Substitutions in a nanobody against holo-[acyl-carrier-protein] synthase

The nanobody covers a mostly helical surface of holo-[acyl-carrier-protein] synthase from Ramlibacter, where aromatic and aliphatic side chains lie among arginines and glutamates. Every structure described here, and every gain, loss or lack of change in binding, comes from computation rather than measurement.

The target sequence is: MWATLPAVVGLGIDLVHIPRIEESLRAFGDAFATRLFTEREQADARAVPGREAEGFALRFAVKEATIKALSLSDDGVNWREMEVVAGTGGACRLVLHGVARDKARELGVARALVCWSHEGAYAMATVAAVSDTVGSGR

The starting nanobody sequence is: EVQLVESGGGLVQAGESLRLSCAASGSETVWAFLGWYRQPPGKQREGVAAIYSDLPVIYAESVKGRFAISKANAKNTVYLQMNSLRPEDTAVYYCKVGEWKGNYWGQGTQVTVSS

Here is the predicted structure of the unmutated complex.
Amino acid sequence: MWATLPAVVGLGIDLVHIPRIEESLRAFGDAFATRLFTEREQADARAVPGREAEGFALRFAVKEATIKALSLSDDGVNWREMEVVAGTGGACRLVLHGVARDKARELGVARALVCWSHEGAYAMATVAAVSDTVGSGR
Amino acid sequence: EVQLVESGGGLVQAGESLRLSCAASGSETVWAFLGWYRQPPGKQREGVAAIYSDLPVIYAESVKGRFAISKANAKNTVYLQMNSLRPEDTAVYYCKVGEWKGNYWGQGTQVTVSS
């Protein structure tokens, strides 16, 4: 019992004002998008015409929530290493690369659970970092 | 309620430096966004540099390597260090600060770089 129970070892939430993301895209263009998002993320965020800022804001919120869940704010993480991948039915998942992945492994994180939503002018995301108390190799 | 006081603008020669300051008063809010923007003569306002919380700083390509944005949380102040100034950096510079519910703009400070 005790050795097989997963545990939440980190939790993050973030709320993003979509018009701020829209303004950043307008003001900084590719400097903003390329700094924070992978090519796949940019393509996915732009896939719904007229809702690009919402797509970017949702992904921005996931990355912020990830930083909080994994305590990455002090480590200078590359935001493209926290890649948001769109799934079926409006779901998404988080793929960690490079330093972000190494930090998650160091913390014993077996997987990250992601939930996102938007309403009105706001996008929100939560990230739960879940351990495998038995060990990741199994 | 929130008031932004900008300072440090002026007339300088090309190659010189200026440091802009923007002090926020009337609030204890920790800002989620801090940024500098500029409006060159006859052009639309453009982004210069931005900080999102404690995340990587974003710079416009035209100022990367020459300008540095920073903050002093204890003083509720954001700075823009502008080195190696060029005539094309001539603009009214605005600071912007924001929290998740709203944004506040400064009144602007003129920077003029003569050749």

Numbering runs sequentially along each chain and follows no antibody scheme. The binder's second complementarity-determining region, CDR2, supplies most of the initial packing. Its Ala50 rests on target Phe28, while its Tyr52 hydrogen-bonds to target Ser24 and lies against Arg20, Phe32 and Phe60. Binder Leu55 and Pro56 meet the surface around target Trp79, and binder Ile58 covers the patch around target Phe32. The binder's framework Tyr37 and CDR3 Lys96 hold target Glu23 by a hydrogen bond and a salt bridge, respectively. All substitutions are in the binder, and each variant is built on and compared with the current lead, initially this starting design.

The variant p.Ser53Arg + p.Trp100Gly gives a predicted gain and becomes the current lead. Binder Ser53 only grazes target Glu64, and the arginine replacing it finds no stable partner. Binder Trp100 lies against target Leu15 and Tyr122, whereas glycine trades that packing for a backbone hydrogen bond to target Arg20. Glycine's flexibility may let the main chain approach the arginine, although the effects of the two substitutions cannot be separated.

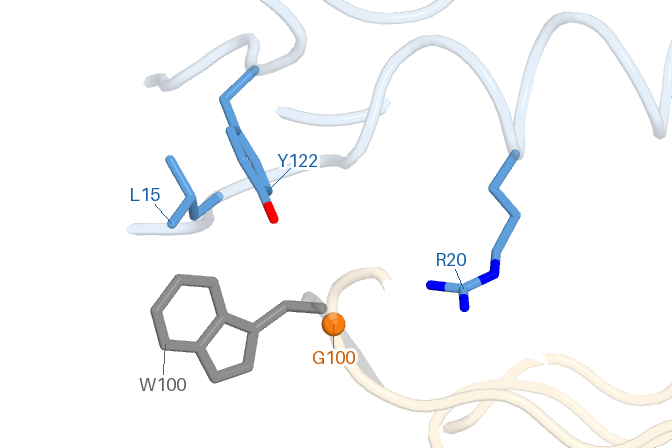
The site of p.Trp100Gly, with the old side chain in gray, the new residue in orange and target Leu15, Arg20 and Tyr122 in blue. Throughout, dashed lines are the polar contacts of just the one model drawn; some don't hold up in repeat predictions, and the text doesn't count them.

With p.Gly100Trp + p.Lys101Thr, computed binding goes down, and the current lead stands. The restored tryptophan merely brushes target Arg20, without glycine's backbone hydrogen bond, and threonine loses the lysine's contact with target His17. Binder Tyr52 also switches its hydrogen bond from target Ser24 to Glu64, suggesting that changes in CDR3 can alter how CDR2 sits.

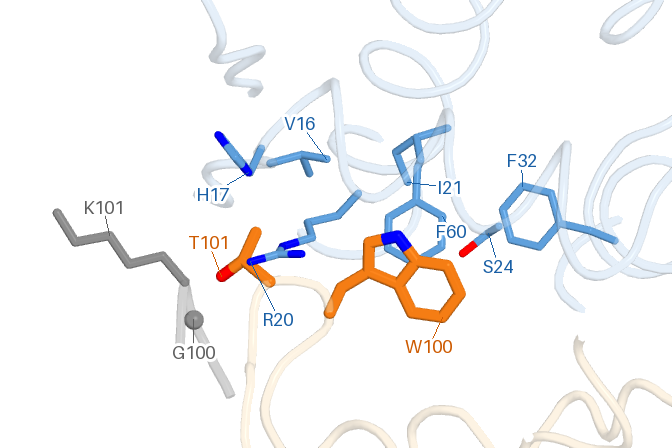
The sites of p.Gly100Trp + p.Lys101Thr, with the old binder laid onto the new pose, among target residues including His17, Arg20 and Ser24.

The combination p.Ile58Val + p.Lys101Thr is expected to be a weaker binder and is set aside. In the current lead, Ile58 contacts target Phe28, Ala31, Phe32, Arg35 and Leu36, and binder Lys101 rests on target His17. Valine, one carbon smaller, might fill that largely hydrophobic patch less well. However, the variant cannot be placed reliably on the target, so its contacts are unknown.

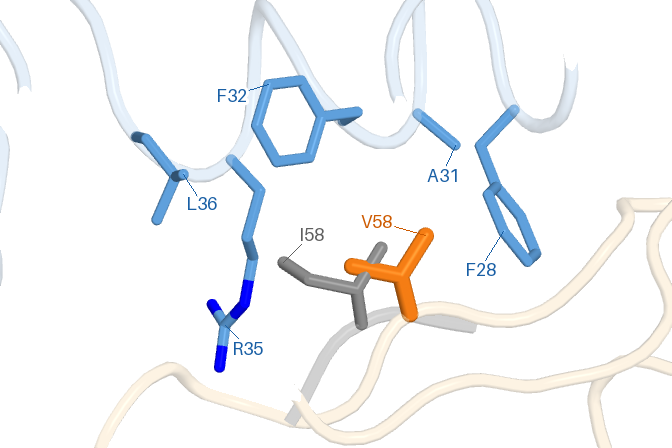
The site of p.Ile58Val with target Phe28, Ala31, Phe32, Arg35 and Leu36.

On its own, p.Asp54Gly brings a predicted loss and is not kept. Binder Asp54 sits near the like charge of target Glu64, and glycine removes that pairing while making a backbone hydrogen bond to target Trp79. Yet binder Pro56 leaves that tryptophan, and binder Gly100 and Gly102 lose their backbone hydrogen bonds to target Arg20. These wider costs may outweigh the local relief.

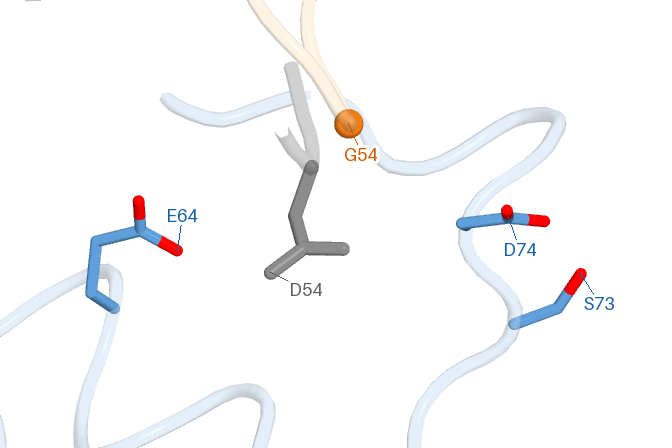
The site of p.Asp54Gly with target Glu64, Ser73 and Asp74.

For p.Ala32Phe + p.Asp54Gly, computed binding goes down, leaving the current lead in place. Binder Ala32, in CDR1, has no persistent target contact, and the variant yields no dependable model of the complex, so contacts cannot explain the result. The added ring evidently does not make up for the glycine.

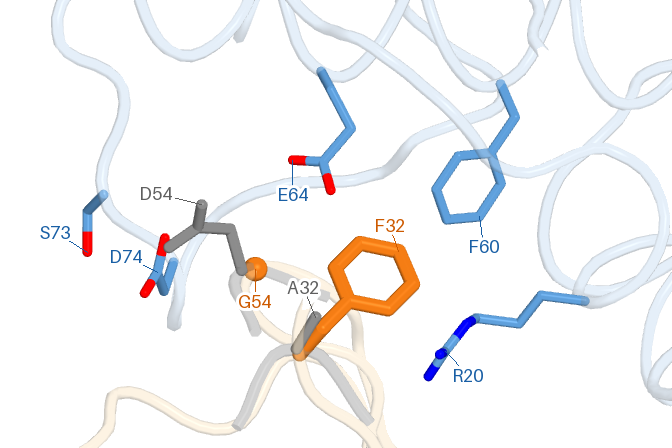
The sites of p.Ala32Phe + p.Asp54Gly with target Arg20, Phe60, Glu64, Ser73 and Asp74.

The charge reversal p.Glu99Lys leaves computed binding about the same and is not adopted. Glutamate and lysine both make only glancing contact with target Arg20. An acid paired closely with that arginine should be sensitive to reversal, so this side chain probably contributes little.

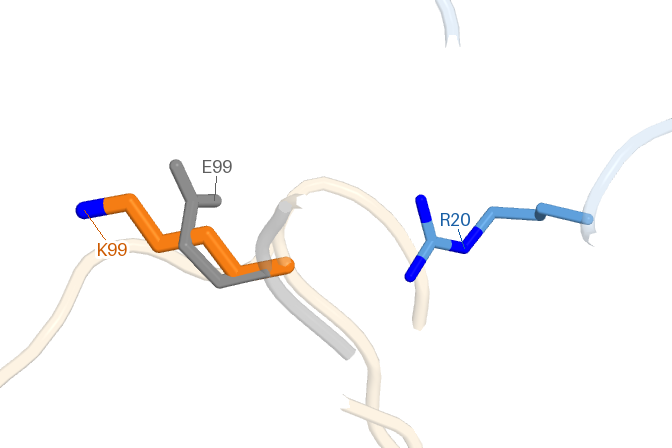
The site of p.Glu99Lys with target Arg20.

The variant p.Leu55Pro + p.Lys101His is expected to be a stronger binder, and both substitutions are carried forward. Binder Leu55 lies against target Phe60 and Trp79, whereas proline only skims target Arg35 and Asp74. Histidine keeps the lysine's contact with target His17 and adds target Tyr122. Proline may stiffen CDR2, and the histidine ring may suit its aromatic neighbours, but neither can be credited alone.

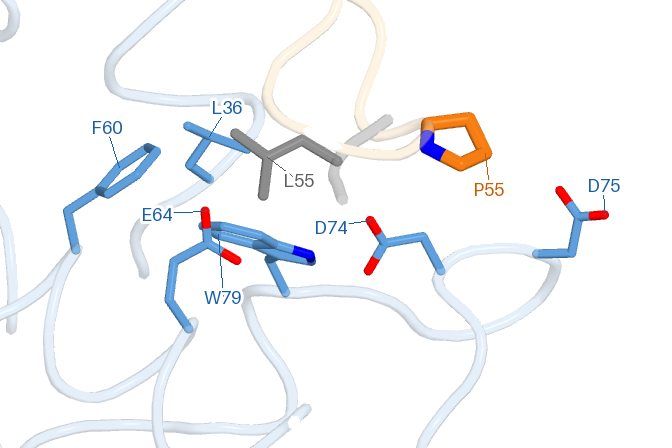
The site of p.Leu55Pro among target residues including Phe60, Asp74 and Trp79.

Introducing p.Gly100Tyr produces a predicted loss, so glycine stays. Tyrosine reaches target Leu15, but the backbone hydrogen bond from this position to target Arg20 disappears, as do the bonds that binder Gly102 and Asn103 make to the same arginine. As a single substitution, it suggests that this polar network is worth more than the packing a large ring offers.

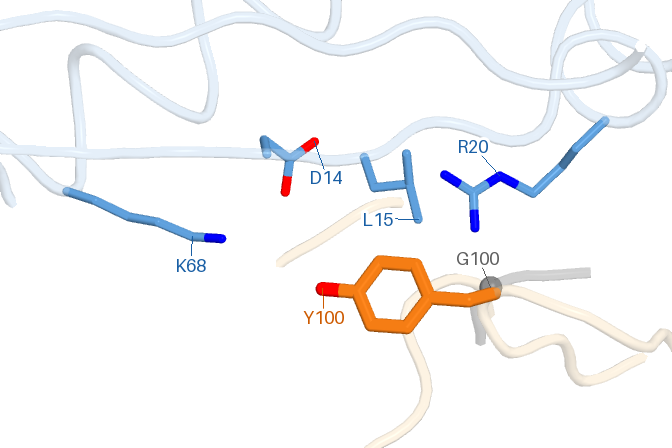
The site of p.Gly100Tyr with target Asp14, Leu15, Arg20 and Lys68.

With p.Asp54Ser, computed binding goes up, and the variant becomes the current lead. The aspartate it replaces lies against target Asp74, another negative charge. Serine instead hydrogen-bonds to target Glu64, and binder Pro55 settles onto target Leu36, Phe60 and Trp79, although binder Gly102 loses its bond to target Arg20. A small, neutral hydroxyl seems to suit this acidic region: like glycine it removes the repulsion, but it also offers a side-chain hydrogen bond and leaves the backbone less flexible.

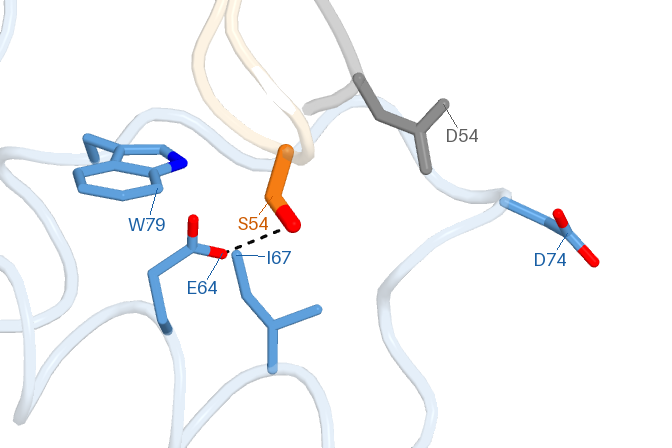
The site of p.Asp54Ser with target Glu64, Ile67, Asp74 and Trp79.

The pair p.Tyr52Asn + p.Gly100Tyr causes a large predicted loss and is discarded. Asparagine still touches target Phe60 but lacks the original tyrosine's contacts with target Ser24 and Phe32. Binder Tyr100 meets target Leu15 at the expense of glycine's backbone bonds, now to both His17 and Arg20 of the target. In addition, binder Ser54 releases target Glu64, binder Pro55 leaves target Leu36 and Phe60, and binder Arg53 approaches the like charge of target Lys68. Both substitutions may contribute.

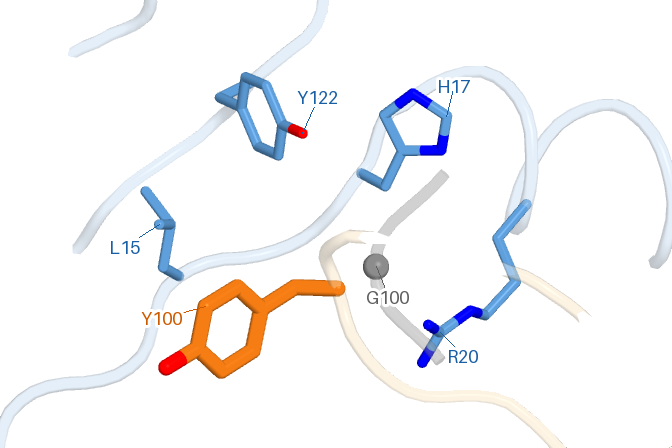
The site of p.Gly100Tyr with target Leu15, His17, Arg20 and Tyr122.

With p.Tyr52Ser alone, computed binding goes down sharply, and tyrosine is retained. Serine keeps neither the hydrogen bond to target Ser24 nor the packing against target Phe32 and Phe60. Binder Ser54 and Pro55 lose the same contacts as in the preceding variant, and a new hydrogen bond from binder His101 to target Tyr122 does not compensate. The tyrosine ring appears both to carry its hydroxyl within reach of the target and to brace the neighbouring loop.

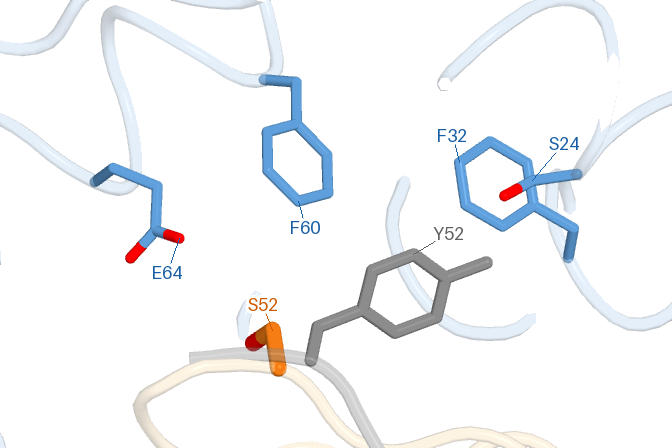
The site of p.Tyr52Ser with target Ser24, Phe32, Phe60 and Glu64.

The substitution p.Gly102Glu yields a predicted gain and joins the current lead. Both residues make only marginal contact with target Arg20, and binder His101 ceases to rest on target His17, so the contacts do not explain the gain. Longer-range attraction to the arginine is possible, but no salt bridge is seen.

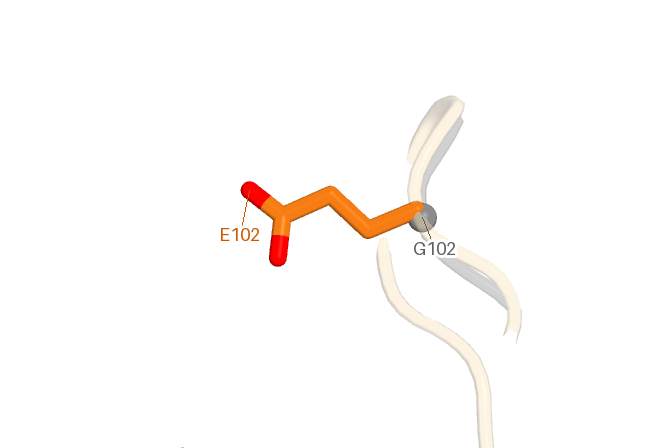
The site of p.Gly102Glu, with no target residue near enough to be drawn.

The variant p.Ser54Gly + p.Gly98Ala is expected to be a much weaker binder and is dropped. Binder Gly54 lacks serine's hydrogen bond to target Glu64 and only grazes target Asp74, while binder position 98 remains at the fringe of target Arg20. Binder Phe33 loses its packing on that arginine, and binder Pro55 parts from target Leu36 and Phe60. Removing the serine plausibly loosens CDR2, though the alanine may share responsibility.

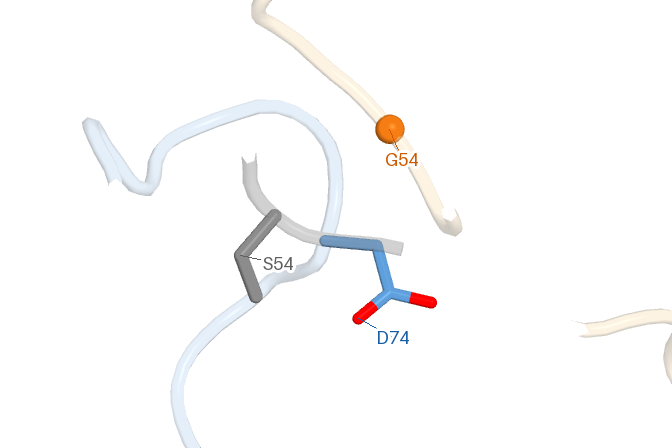
The site of p.Ser54Gly with target Asp74, the old binder laid onto the new pose.

For p.Pro56Glu + p.Gly100Gln, the predicted loss is large, and neither substitution is kept. Binder Pro56 lies against target Arg35, Leu36 and Trp79; glutamate forms a salt bridge with the arginine and still touches the other two. Glutamine bonds to the backbone of target Leu15 in place of glycine's bonds to target His17 and Arg20. Binder Ser54 switches from target Glu64 to Trp79, and binder Pro55 again leaves target Leu36 and Phe60. The new polar contacts apparently cannot repay the disturbance to both loops.

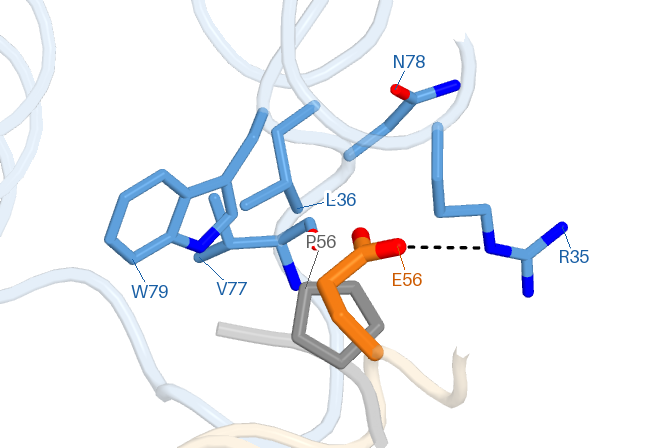
The site of p.Pro56Glu among target residues including Arg35, Leu36 and Trp79.

Combining p.Ser54Gly + p.Val57Leu sends computed binding down steeply, so the current lead remains. Where binder Val57 scarcely reaches target Arg35, leucine bonds to it through the backbone. Target Glu64 loses its serine partner but gains a salt bridge with binder Arg53. Meanwhile, binder Pro55 comes away from target Leu36, Phe60 and Trp79, which may matter more than the added polar contacts.

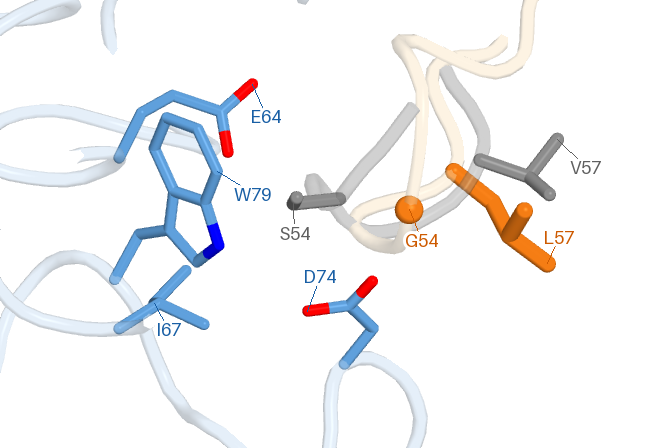
The sites of p.Ser54Gly + p.Val57Leu with target Glu64, Ile67, Asp74 and Trp79.

The pairing p.Ala32Phe + p.Ser54Gly gives a predicted loss and is set aside. Unlike alanine, phenylalanine reaches target Arg20 and Phe60, but glycine again forfeits the hydrogen bond to target Glu64. The loss is smaller than in the other variants that remove this serine, perhaps because the ring adds packing and binder Pro55 keeps its contacts.

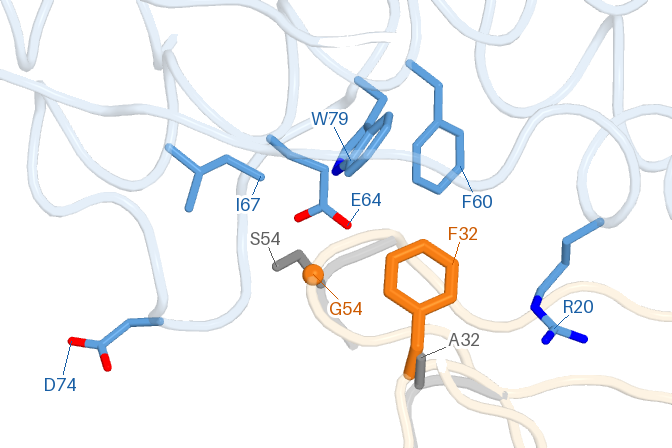
The sites of p.Ala32Phe + p.Ser54Gly among target residues including Arg20, Phe60, Glu64 and Trp79.

Made on the current lead, p.Glu99Lys again gives essentially no predicted change, and glutamate stays. Either side chain only brushes target Arg20. The same result in two backgrounds supports the inference that charge matters little here.

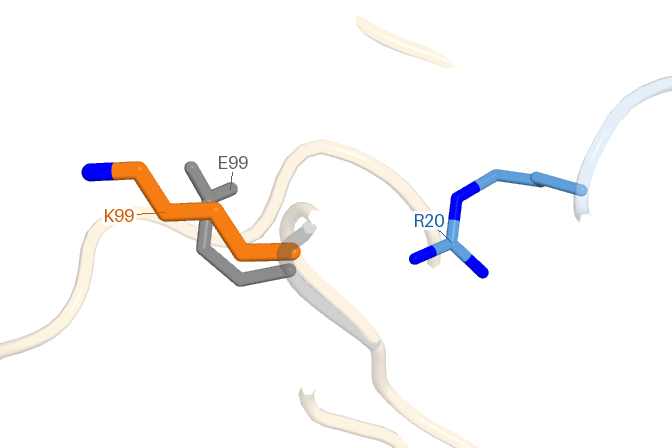
A close view of p.Glu99Lys and target Arg20.

The best design overall is therefore p.Ser53Arg + p.Asp54Ser + p.Leu55Pro + p.Trp100Gly + p.Lys101His + p.Gly102Glu. It is expected to be a much stronger binder than the starting nanobody, and its interface is modelled with confidence.

Its sequence is: EVQLVESGGGLVQAGESLRLSCAASGSETVWAFLGWYRQPPGKQREGVAAIYRSPPVIYAESVKGRFAISKANAKNTVYLQMNSLRPEDTAVYYCKVGEGHENYWGQGTQVTVSS

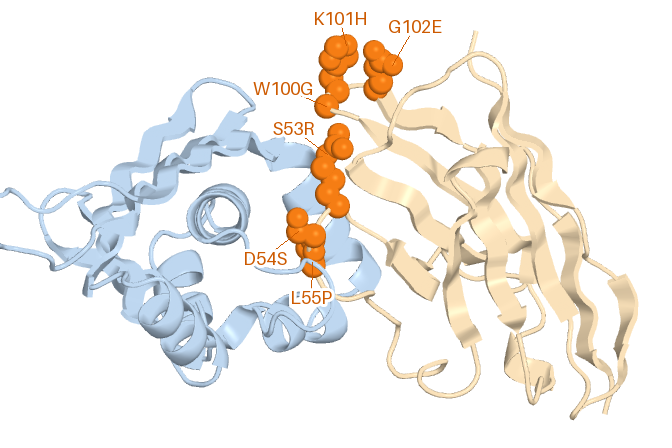
The whole final complex, with the target in pale blue, the binder in pale orange and side chains that differ from the start as orange spheres.

Against this target, the predictions favor a CDR2 that fits closely over the hydrophobic helical surface. Binder position 52 calls for tyrosine, to reach target Ser24 and Phe32, and position 54 for a small, neutral hydrogen-bond donor facing target Glu64. Prolines at binder positions 55 and 56 cover target Leu36 and Trp79, while binder Ala50 and Ile58 cover target Phe28 and its surroundings, although none of these four is varied alone. Every large predicted loss removes both the bond from binder Ser54 to target Glu64 and the packing of binder Pro55 on target Leu36 and Phe60.

In CDR3, the predictions favor glycine at position 100, whose backbone engages target His17 and Arg20, with binder Asn103 also bonding to the arginine. They favor glutamate over glycine at binder position 102 for unclear reasons and are indifferent to charge reversal at 99. Binder Tyr37 and Lys96, never varied, still hold target Glu23. The choices to avoid are a small residue at binder position 52, aspartate or glycine at 54, a bulky side chain at 100, and new salt bridges that come at the expense of CDR2 packing.